# Fitting a minibinder to a DUF35 protein

How does a binder cover a surface that is partly greasy and partly polar? The target, a bacterial DUF35 domain-containing protein, posed this problem with strands that mixed hydrophobic and hydroxyl-bearing side chains, bordered by loops carrying prolines and charges.

Target sequence: MQSQYDKPVPHIDEESRPYWAALKREKLILKRCLACSRHHFYPRILCPHCHSCELKWSEASGLGTIYSFTIARRGAGPAFSADAPYAVAIVELDEGVRMMTNIVIENVDILAIGQRVGVIFEHVTEDVTLPKFKLIGS

Starting minibinder, 85 residues: GKSFKKKLKKFEKKVLKIIEKQKNKKGIVFDIDHEEFNFTKKELKELKKYAKEQEKKAKNPKEEGLVIAYYDYLWIFNGPEFYQQ

Backbone model:
């Protein structure tokens, strides 16, 4: 039985296709500039730091730290209100980039800045897998 | 619009109070009743544009906290789609 996914679905373009394909294989990948060795999150043709075009995909650990979060106690519209309360967070990955995501947790009230998190993969449609995060040990 | 600016001022006032209460912490916890502000779909597009402008200008923790709040609010309504931008 196929679940109906009623939330917005990201658009996969050519630049982001490797990112989304890796997520389907339960891998989180980041672009790394070969010239300056910095990571950046969303796929770009040029390094945003030094404007080099020498970019390579690199697998991230999937580990990070909660930098900020918001608890949505009442969701926005029918699609999200059934999930409330839920957490929207910025996670700072160990690779030094920040990404916006959800923290999957039953009790949102135990969340705190600085908690360690690890990536999990939600297969929401045939083509789209979302990277979300879950608390891991201290 | 005129309605957008009024809603934005109300939103920012509440967010700034939260930021002030948490200024001794790294990062910010927002516990806001997001339905209180009632931004329309058109106004959410305006907020997204405004948030991008403010992100470019942000130079201190208070301004960065506001930008985080704008994006958190947008994420609640747009989810993964916002992620692409």
């Amino acid at each position: 039985m196929q679940s109906q996914y009623d939330k917005p679905v990201p658009h996969i373009d050519e630049e982001s296709r490797p990112y989304w394909a890796a997520l389907k294989r339960e891998k989180l990948i980041l672009k790394r500039c070969l010239a300056c060795s910095r990571h950046h999150f969303y796929p770009r043709i040029l390094c945003p730091h030094c404007h080099s075009c020498e970019l390579k995909w690199s697998e991230a650990s999937g580990l990070g730290t909660i930098y900020s979060f918001t608890i949505a106690r009442r969701g926005a519209g029918p699609a999200f209100s059934a999930d409330a309360p839920y957490a929207v967070a910025i996670v700072e990955l160990d690779e030094g980039v920040r990404m916006m995501t959800n923290i999957v947790i039953e009790n949102v009230d135990i969340l705190a800045i600085g908690q360690r998190v690890g990536v999990i993969f939600e297969h929401v449609t045939e083509d789209v897998t979302l990277p979300k995060f879950k608390l891991i040990g201290s | 619009g005129k309605s957008f600016k009024k809603k934005l001022k109300k939103f920012e006032k509440k967010v700034l109070k939260i930021i002030e209460k948490q200024k001794n912490k790294k990062g910010i916890v927002f516990d806001i009743d997001h339905e209180e502000f009632n931004f329309t779909k058109k106004e959410l597009k305006e907020l997204k544009k405004y948030a991008k402008e403010q992100e470019k200008k942000a130079k201190n923790p208070k301004e960065e906290g506001l930008v985080i709040a704008y994006y958190d609010y947008l994420w609640i309504f747009n989810g993964p789609e916002f992620y692409q931008q």

All structures and binding outcomes here were computed, and none was tested experimentally. Each mutant was made from the working design, meaning the best so far, and its mutations were kept only if predicted binding improved.

## 1. W75F

W75F brought no change in predicted binding from the working design. On the binder's third helix, Trp75 lay against target Val88, Met100 and Thr101. Phenylalanine held those contacts and reached target Asn102, suggesting that a smaller aromatic ring could cover the same patch.

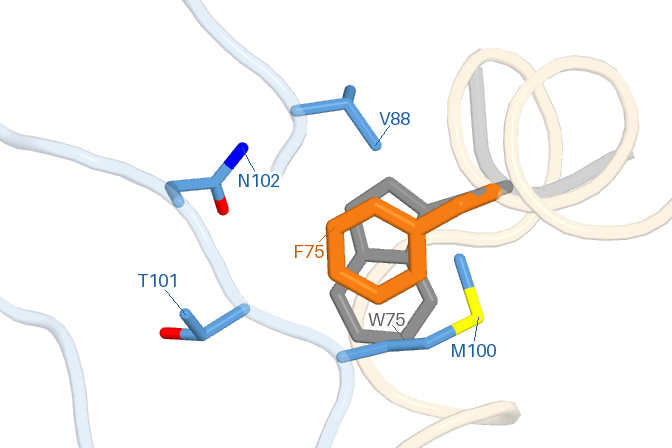
W75F near target Val88, Met100, Thr101 and Asn102, with the old side chain gray, the new one orange and target residues blue. The close-ups each come from a single predicted structure, whose polar contacts are dashed; a bond that most other predictions lack is treated as absent in the text.

## 2. N78Q

The N78Q mutant was set against the working design, and its predicted binding was indistinguishable. Binder Asn78, on the same helix, only grazed target Pro8, and the longer amide did no more.

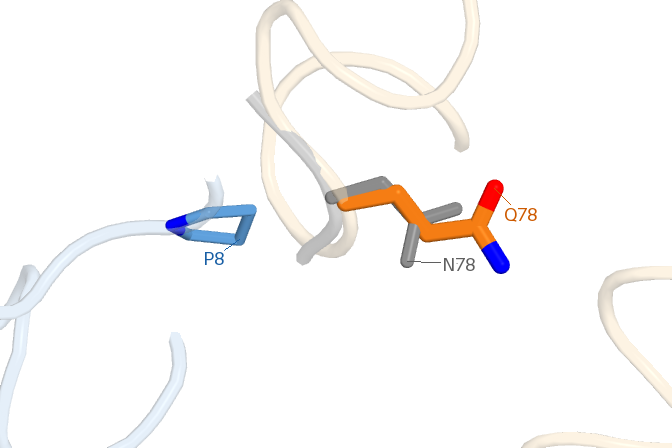
N78Q beside target Pro8.

## 3. G27L, Y71E and Y83Q

With G27L, Y71E and Y83Q, predicted binding moved sharply downward. Binder Tyr71, on the third helix, had rested on target Met100, and binder Tyr83, in the tail, on target Phe41, Met99 and Met100. The binder's loop residue Gly27 had made little contact.

The mutant could not be placed reliably, so its contacts were unknown. Putting polar groups in place of rings over a hydrophobic patch was a plausible cause, but no mutation was isolated.

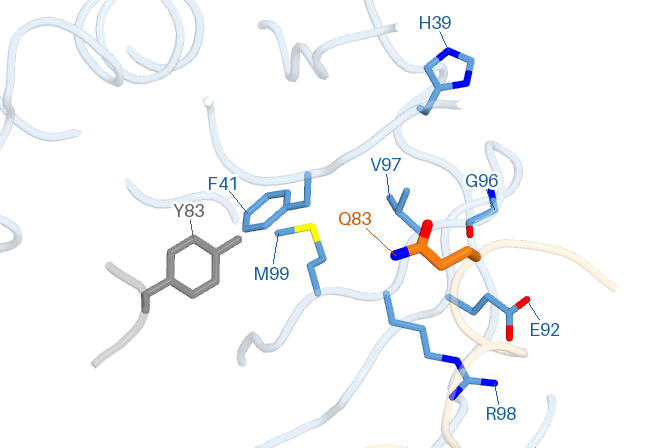
Y83Q, with the mutant laid onto the earlier design's pose, near target Phe41, Arg98 and Met99.

## 4. V29A, I76M and P80I

V29A, I76M and P80I together left predicted binding unchanged. On the binder's strand, Ala29 kept target Phe69 but lost Ile113. On its third helix, Met76 kept target Ala72 and traded Ala76 for Thr70. In its tail, Ile80 kept target Pro10 and exchanged Leu130 for Pro8 and Val9. Gains and losses may have cancelled.

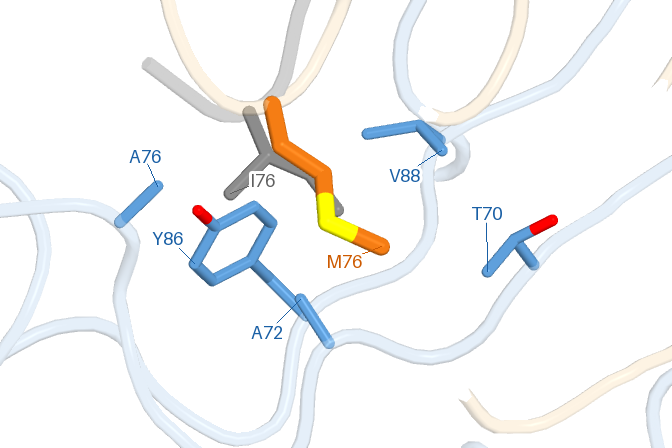
I76M among target Thr70, Ala72, Ala76, Tyr86 and Val88.

## 5. I28K

Compared with the working design, I28K was predicted to bind about equally well. Binder Ile28 paired with target Phe69 through a hydrogen bond between their backbones. Lysine preserved it, as expected for a strand interaction that does not use the side chain.

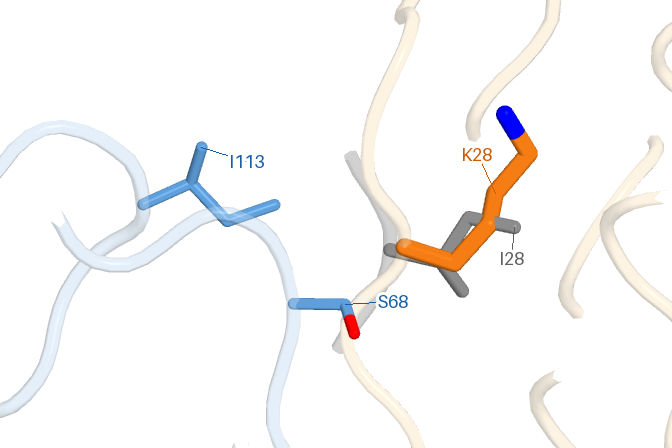
I28K near target Ser68 and Ile113.

## 6. I28N, D31E and D33W

For I28N, D31E and D33W, predicted binding moved in neither direction. Binder Asn28 retained the backbone bond to target Phe69. In the following binder loop, Glu31 preserved a salt bridge to target Arg73, while Trp33 leaned on that arginine and gave up the aspartate's bridge to target Arg74. That charge pair seemed dispensable or compensated.

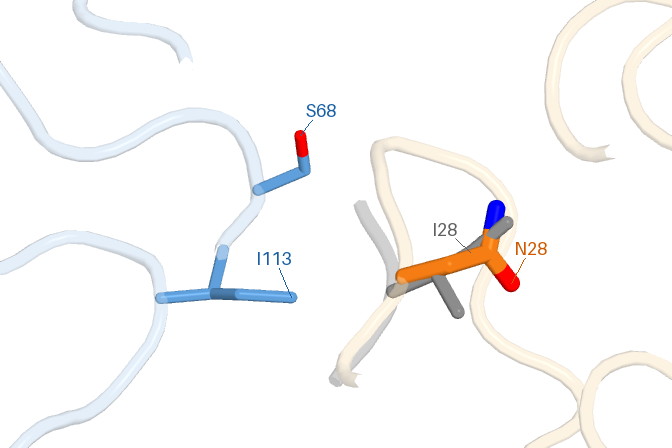
I28N near target Ser68 and Ile113.

## 7. H34Y

H34Y gave a large predicted improvement and was carried forward. In the binder's loop, His34 had only skimmed target Thr70, Ile71 and Ala72. Tyrosine both pressed against Thr70 and hydrogen-bonded to it, probably because a ring with a hydroxyl suits threonine's methyl and hydroxyl groups.

Nearby contacts shifted too. Target Thr70 gained a hydrogen bond with the backbone of binder Phe30 and lost one with binder Asp72, while binder Asp31 lost its salt bridge.

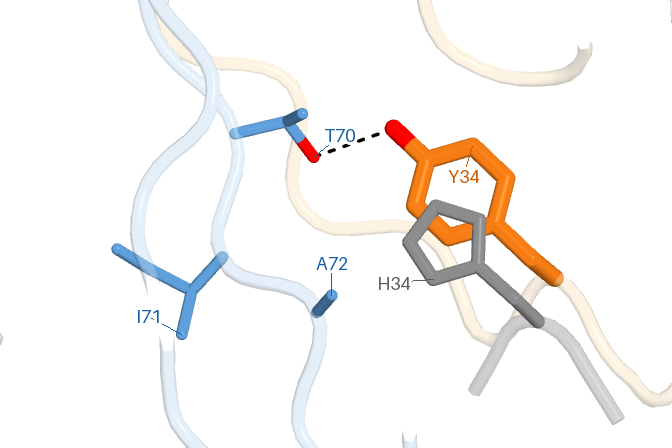
H34Y beside target Thr70, Ile71 and Ala72.

## 8. D72F

The D72F mutant was set against the new working design, and its predicted binding was far superior, so it took over. Asp72, on the binder's third helix, had been touching target Thr70 without its former hydrogen bond. Phenylalanine spread across target Phe69, Thr70, Val88, Ala89, Ile90 and Met100, and the backbone of binder Ile28 gained a bond to target Ser68.

The likely benefit was twofold: a charge that is costly to strip of water was removed, and a largely hydrophobic patch was covered.

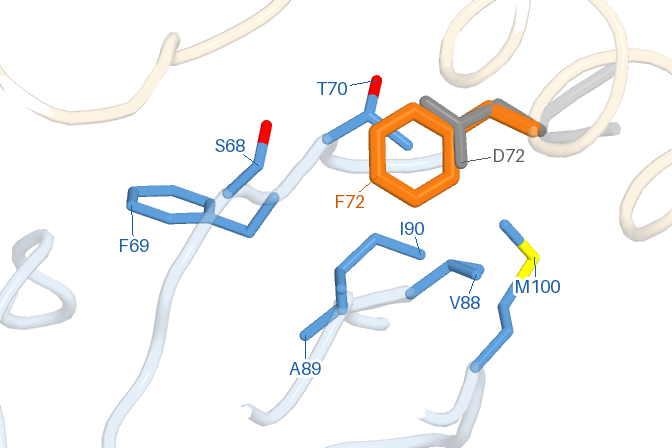
D72F among target Phe69, Thr70, Val88, Ala89, Ile90 and Met100.

## 9. W75F

W75F, now alongside binder Tyr34 and Phe72, sent predicted binding neither up nor down. Either ring contacted target Val88, Met100, Thr101 and Asn102, so tryptophan's extra bulk again appeared unnecessary.

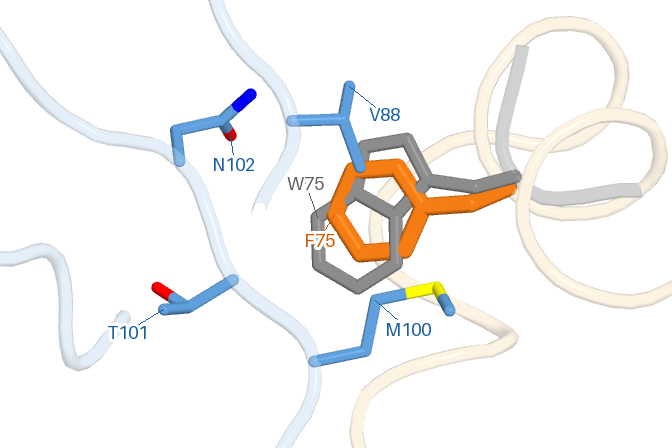
W75F against target Val88, Met100, Thr101 and Asn102.

## 10. G27V, F72M and Y83I

G27V, F72M and Y83I caused a large predicted regression from the working design. Binder Met72 reached target Ser68 but lost Val88, Ala89 and Ile90. Binder Val27 gained contact with target Ile113, and binder position 83 was marginal both before and after.

A flexible methionine may have filled the patch less well than a flat ring, although the other mutations could have shared the blame.

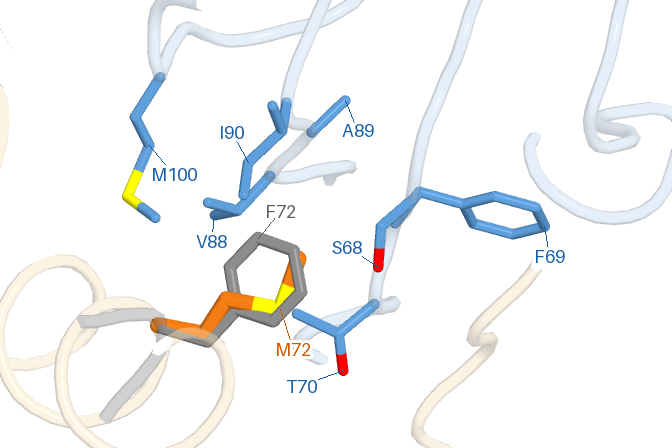
F72M among target Ser68, Phe69, Thr70, Val88, Ala89, Ile90 and Met100.

## 11. E35K

Set against the working design, E35K was indistinguishable in predicted binding. Glu35, in the binder's loop, lay along target Arg74. Lysine did likewise and also met target Ala76. Tolerance of a charge reversal beside arginine suggested that charge mattered little here.

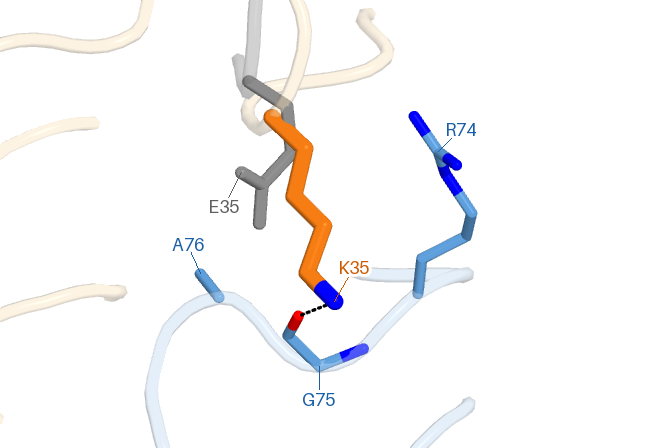
E35K near target Arg74, Gly75 and Ala76.

## 12. E35Q

With E35Q, predicted binding stayed level. The neutral amide kept the contact with target Arg74 and added a hydrogen bond to the backbone of target Gly75. That bond may simply have replaced one with water.

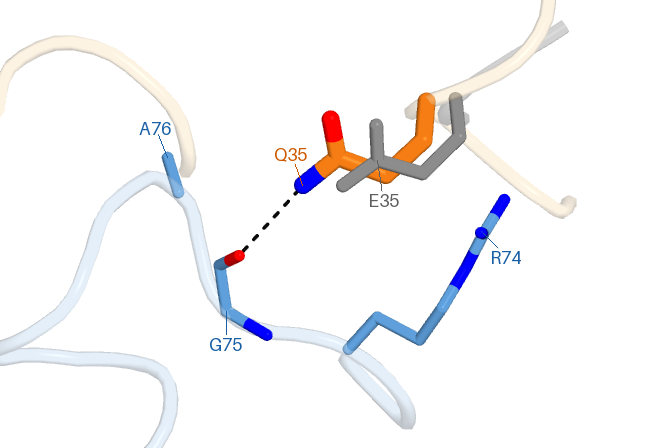
E35Q near target Arg74, Gly75 and Ala76.

## 13. D33Q, F77K and P80F

D33Q, F77K and P80F produced a predicted improvement on the working design, and all were kept. In the binder's tail, Pro80 by then had no stable partner, whereas phenylalanine settled on target Pro8, a pairing that aromatic rings often favor. Binder Lys77 loosened the helix's contact with target Ala76, and binder Gln33 lost a faint touch on target Arg74.

Elsewhere, binder Ile76 reached target Val88, and binder Glu81 hydrogen-bonded to target Tyr5 and met Lys7. A better-seated tail was one possible explanation, but the credit belonged to the set.

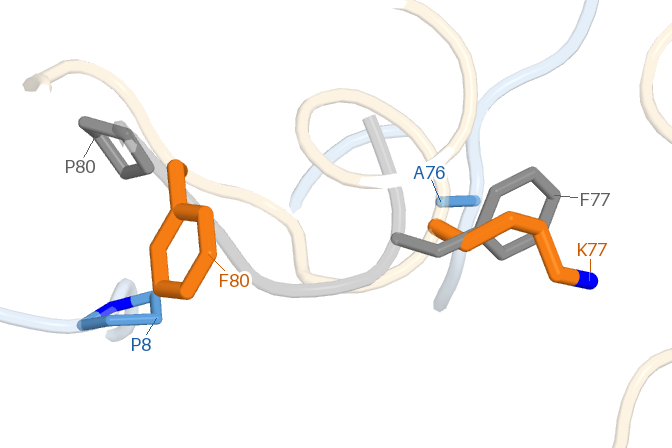
P80F and F77K with target Pro8 and Ala76.

## 14. F80V

The F80V mutant matched the updated working design in predicted binding. Valine still rested on target Pro8, which argued against any need for an aromatic ring at binder position 80.

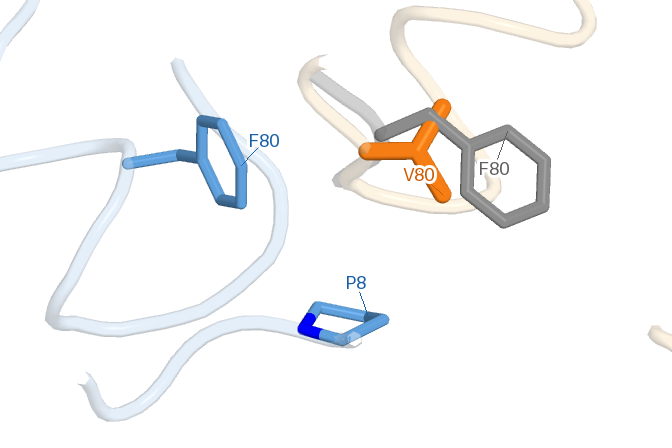
F80V near target Pro8 and the target's own Phe80.

## 15. G27F, E35W and F72W

G27F, E35W and F72W drove predicted binding steeply downward. Beforehand, binder Gly27 had brushed target Tyr67 and Ile113, binder Glu35 had formed a salt bridge with target Arg74, and binder Phe72 had covered the hydrophobic patch.

No dependable model of the new complex emerged, so contacts could not explain the drop. Every replacement was larger, making crowding plausible at any of these sites.

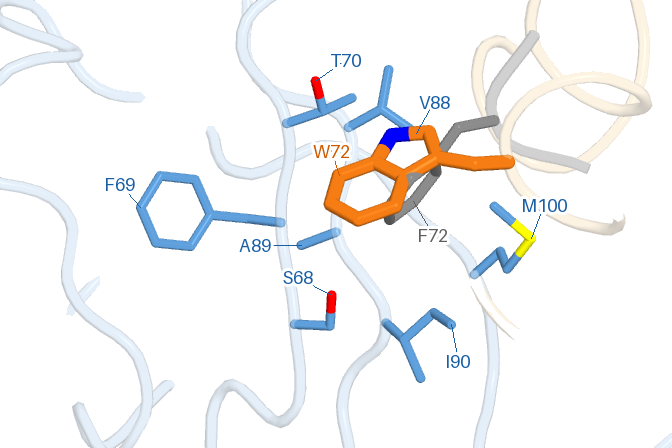
F72W with target Phe69, Thr70, Val88, Ile90 and Met100.

## 16. E64D

E64D made no difference to predicted binding. Glu64, on the binder's third helix, hydrogen-bonded to target Tyr67 and formed a salt bridge with target Arg98. The shorter aspartate lost both, implying that they contributed little overall.

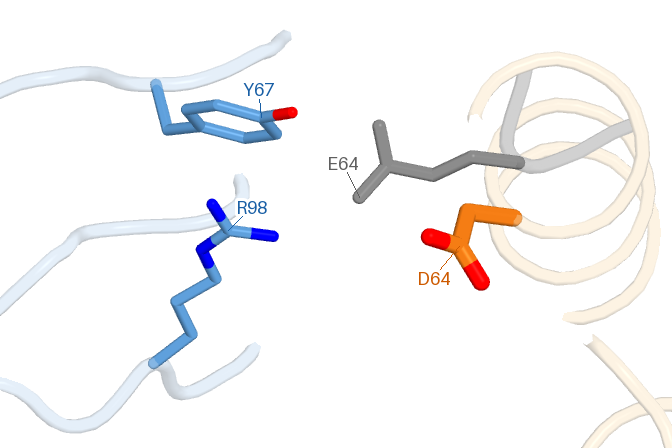
E64D near target Tyr67 and Arg98.

## 17. Q84N

When Q84N was compared with the working design, predicted binding was about the same. In the binder's tail, Gln84 had lain against target Pro10 and His11 and hydrogen-bonded to target Tyr42 and the His11 backbone. Asparagine only brushed target Tyr42 and Arg44. The contacts did not explain why this loss cost so little.

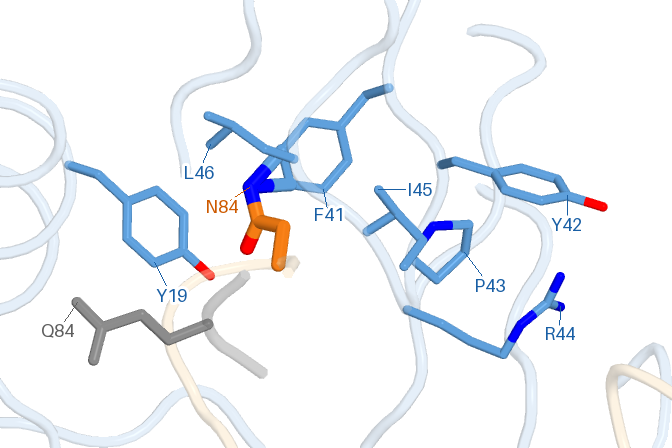
Q84N, with the old binder laid onto the new pose, near target Phe41, Tyr42 and Arg44.

## 18. G27N

G27N shifted predicted binding in neither direction. Where glycine had hardly reached, asparagine contacted target Tyr67 and Ile113 and hydrogen-bonded to the Tyr67 backbone. Glycine thus appeared nonessential in this binder loop, although the hydrophobic replacements had never been tried alone.

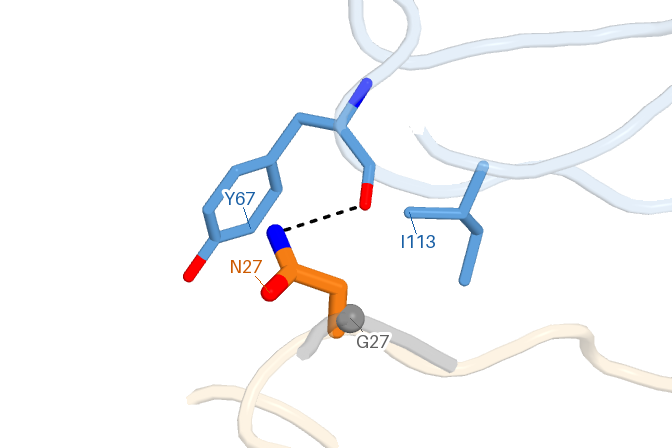
G27N beside target Tyr67 and Ile113.

## 19. F80A

F80A registered no predicted change from the working design. Alanine gave up target Pro8 and only grazed target Phe80 and Asn102, while binder Phe82 gained target Leu130. This weakened the idea that the ring on Pro8 alone had explained mutant 13.

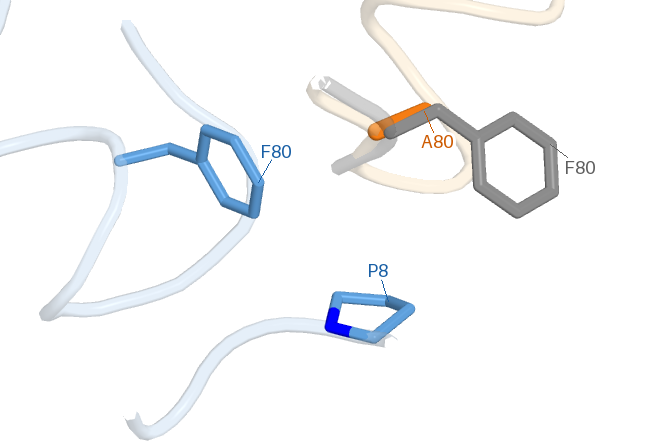
F80A near target Pro8 and target Phe80.

## The final design

The best design was mutant 13, which carried D33Q, H34Y, D72F, F77K and P80F. It was predicted to bind far better than the start, through a confidently modelled interface.

Final sequence: GKSFKKKLKKFEKKVLKIIEKQKNKKGIVFDIQYEEFNFTKKELKELKKYAKEQEKKAKNPKEEGLVIAYYFYLWIKNGFEFYQQ

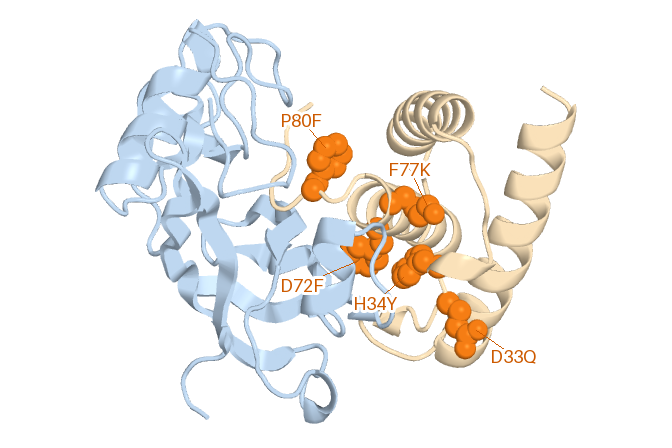
The final complex, with the target pale blue, the binder pale orange and side chains that differ from the start as orange spheres.

## What the target wanted from a binder

The predictions favored aromatic side chains against the target's strands. The clearest cases were binder Phe72, covering the hydrophobic surface around target Val88, Ile90 and Met100, and binder Tyr34, offering a ring and a hydrogen bond to target Thr70. Beside them, binder position 75 accepted tryptophan or phenylalanine, and binder Tyr71 and Ile76 extended the packing. The backbones of binder residues 28 and 30 paired with target Phe69, and position 28 tolerated quite different side chains.

The edges were more permissive. Single mutations at binder positions 27, 35, 64, 78, 80 and 84 left predicted binding level, even when hydrogen bonds or salt bridges came or went.

The predictions disfavored aspartate at binder position 72, as well as combinations that placed a hydrophobic residue at 27 while replacing Phe72 or making Tyr71 and Tyr83 more polar. Those combinations did not single out a culprit, so the cautious course was to preserve the aromatic cluster and the strand pairing together.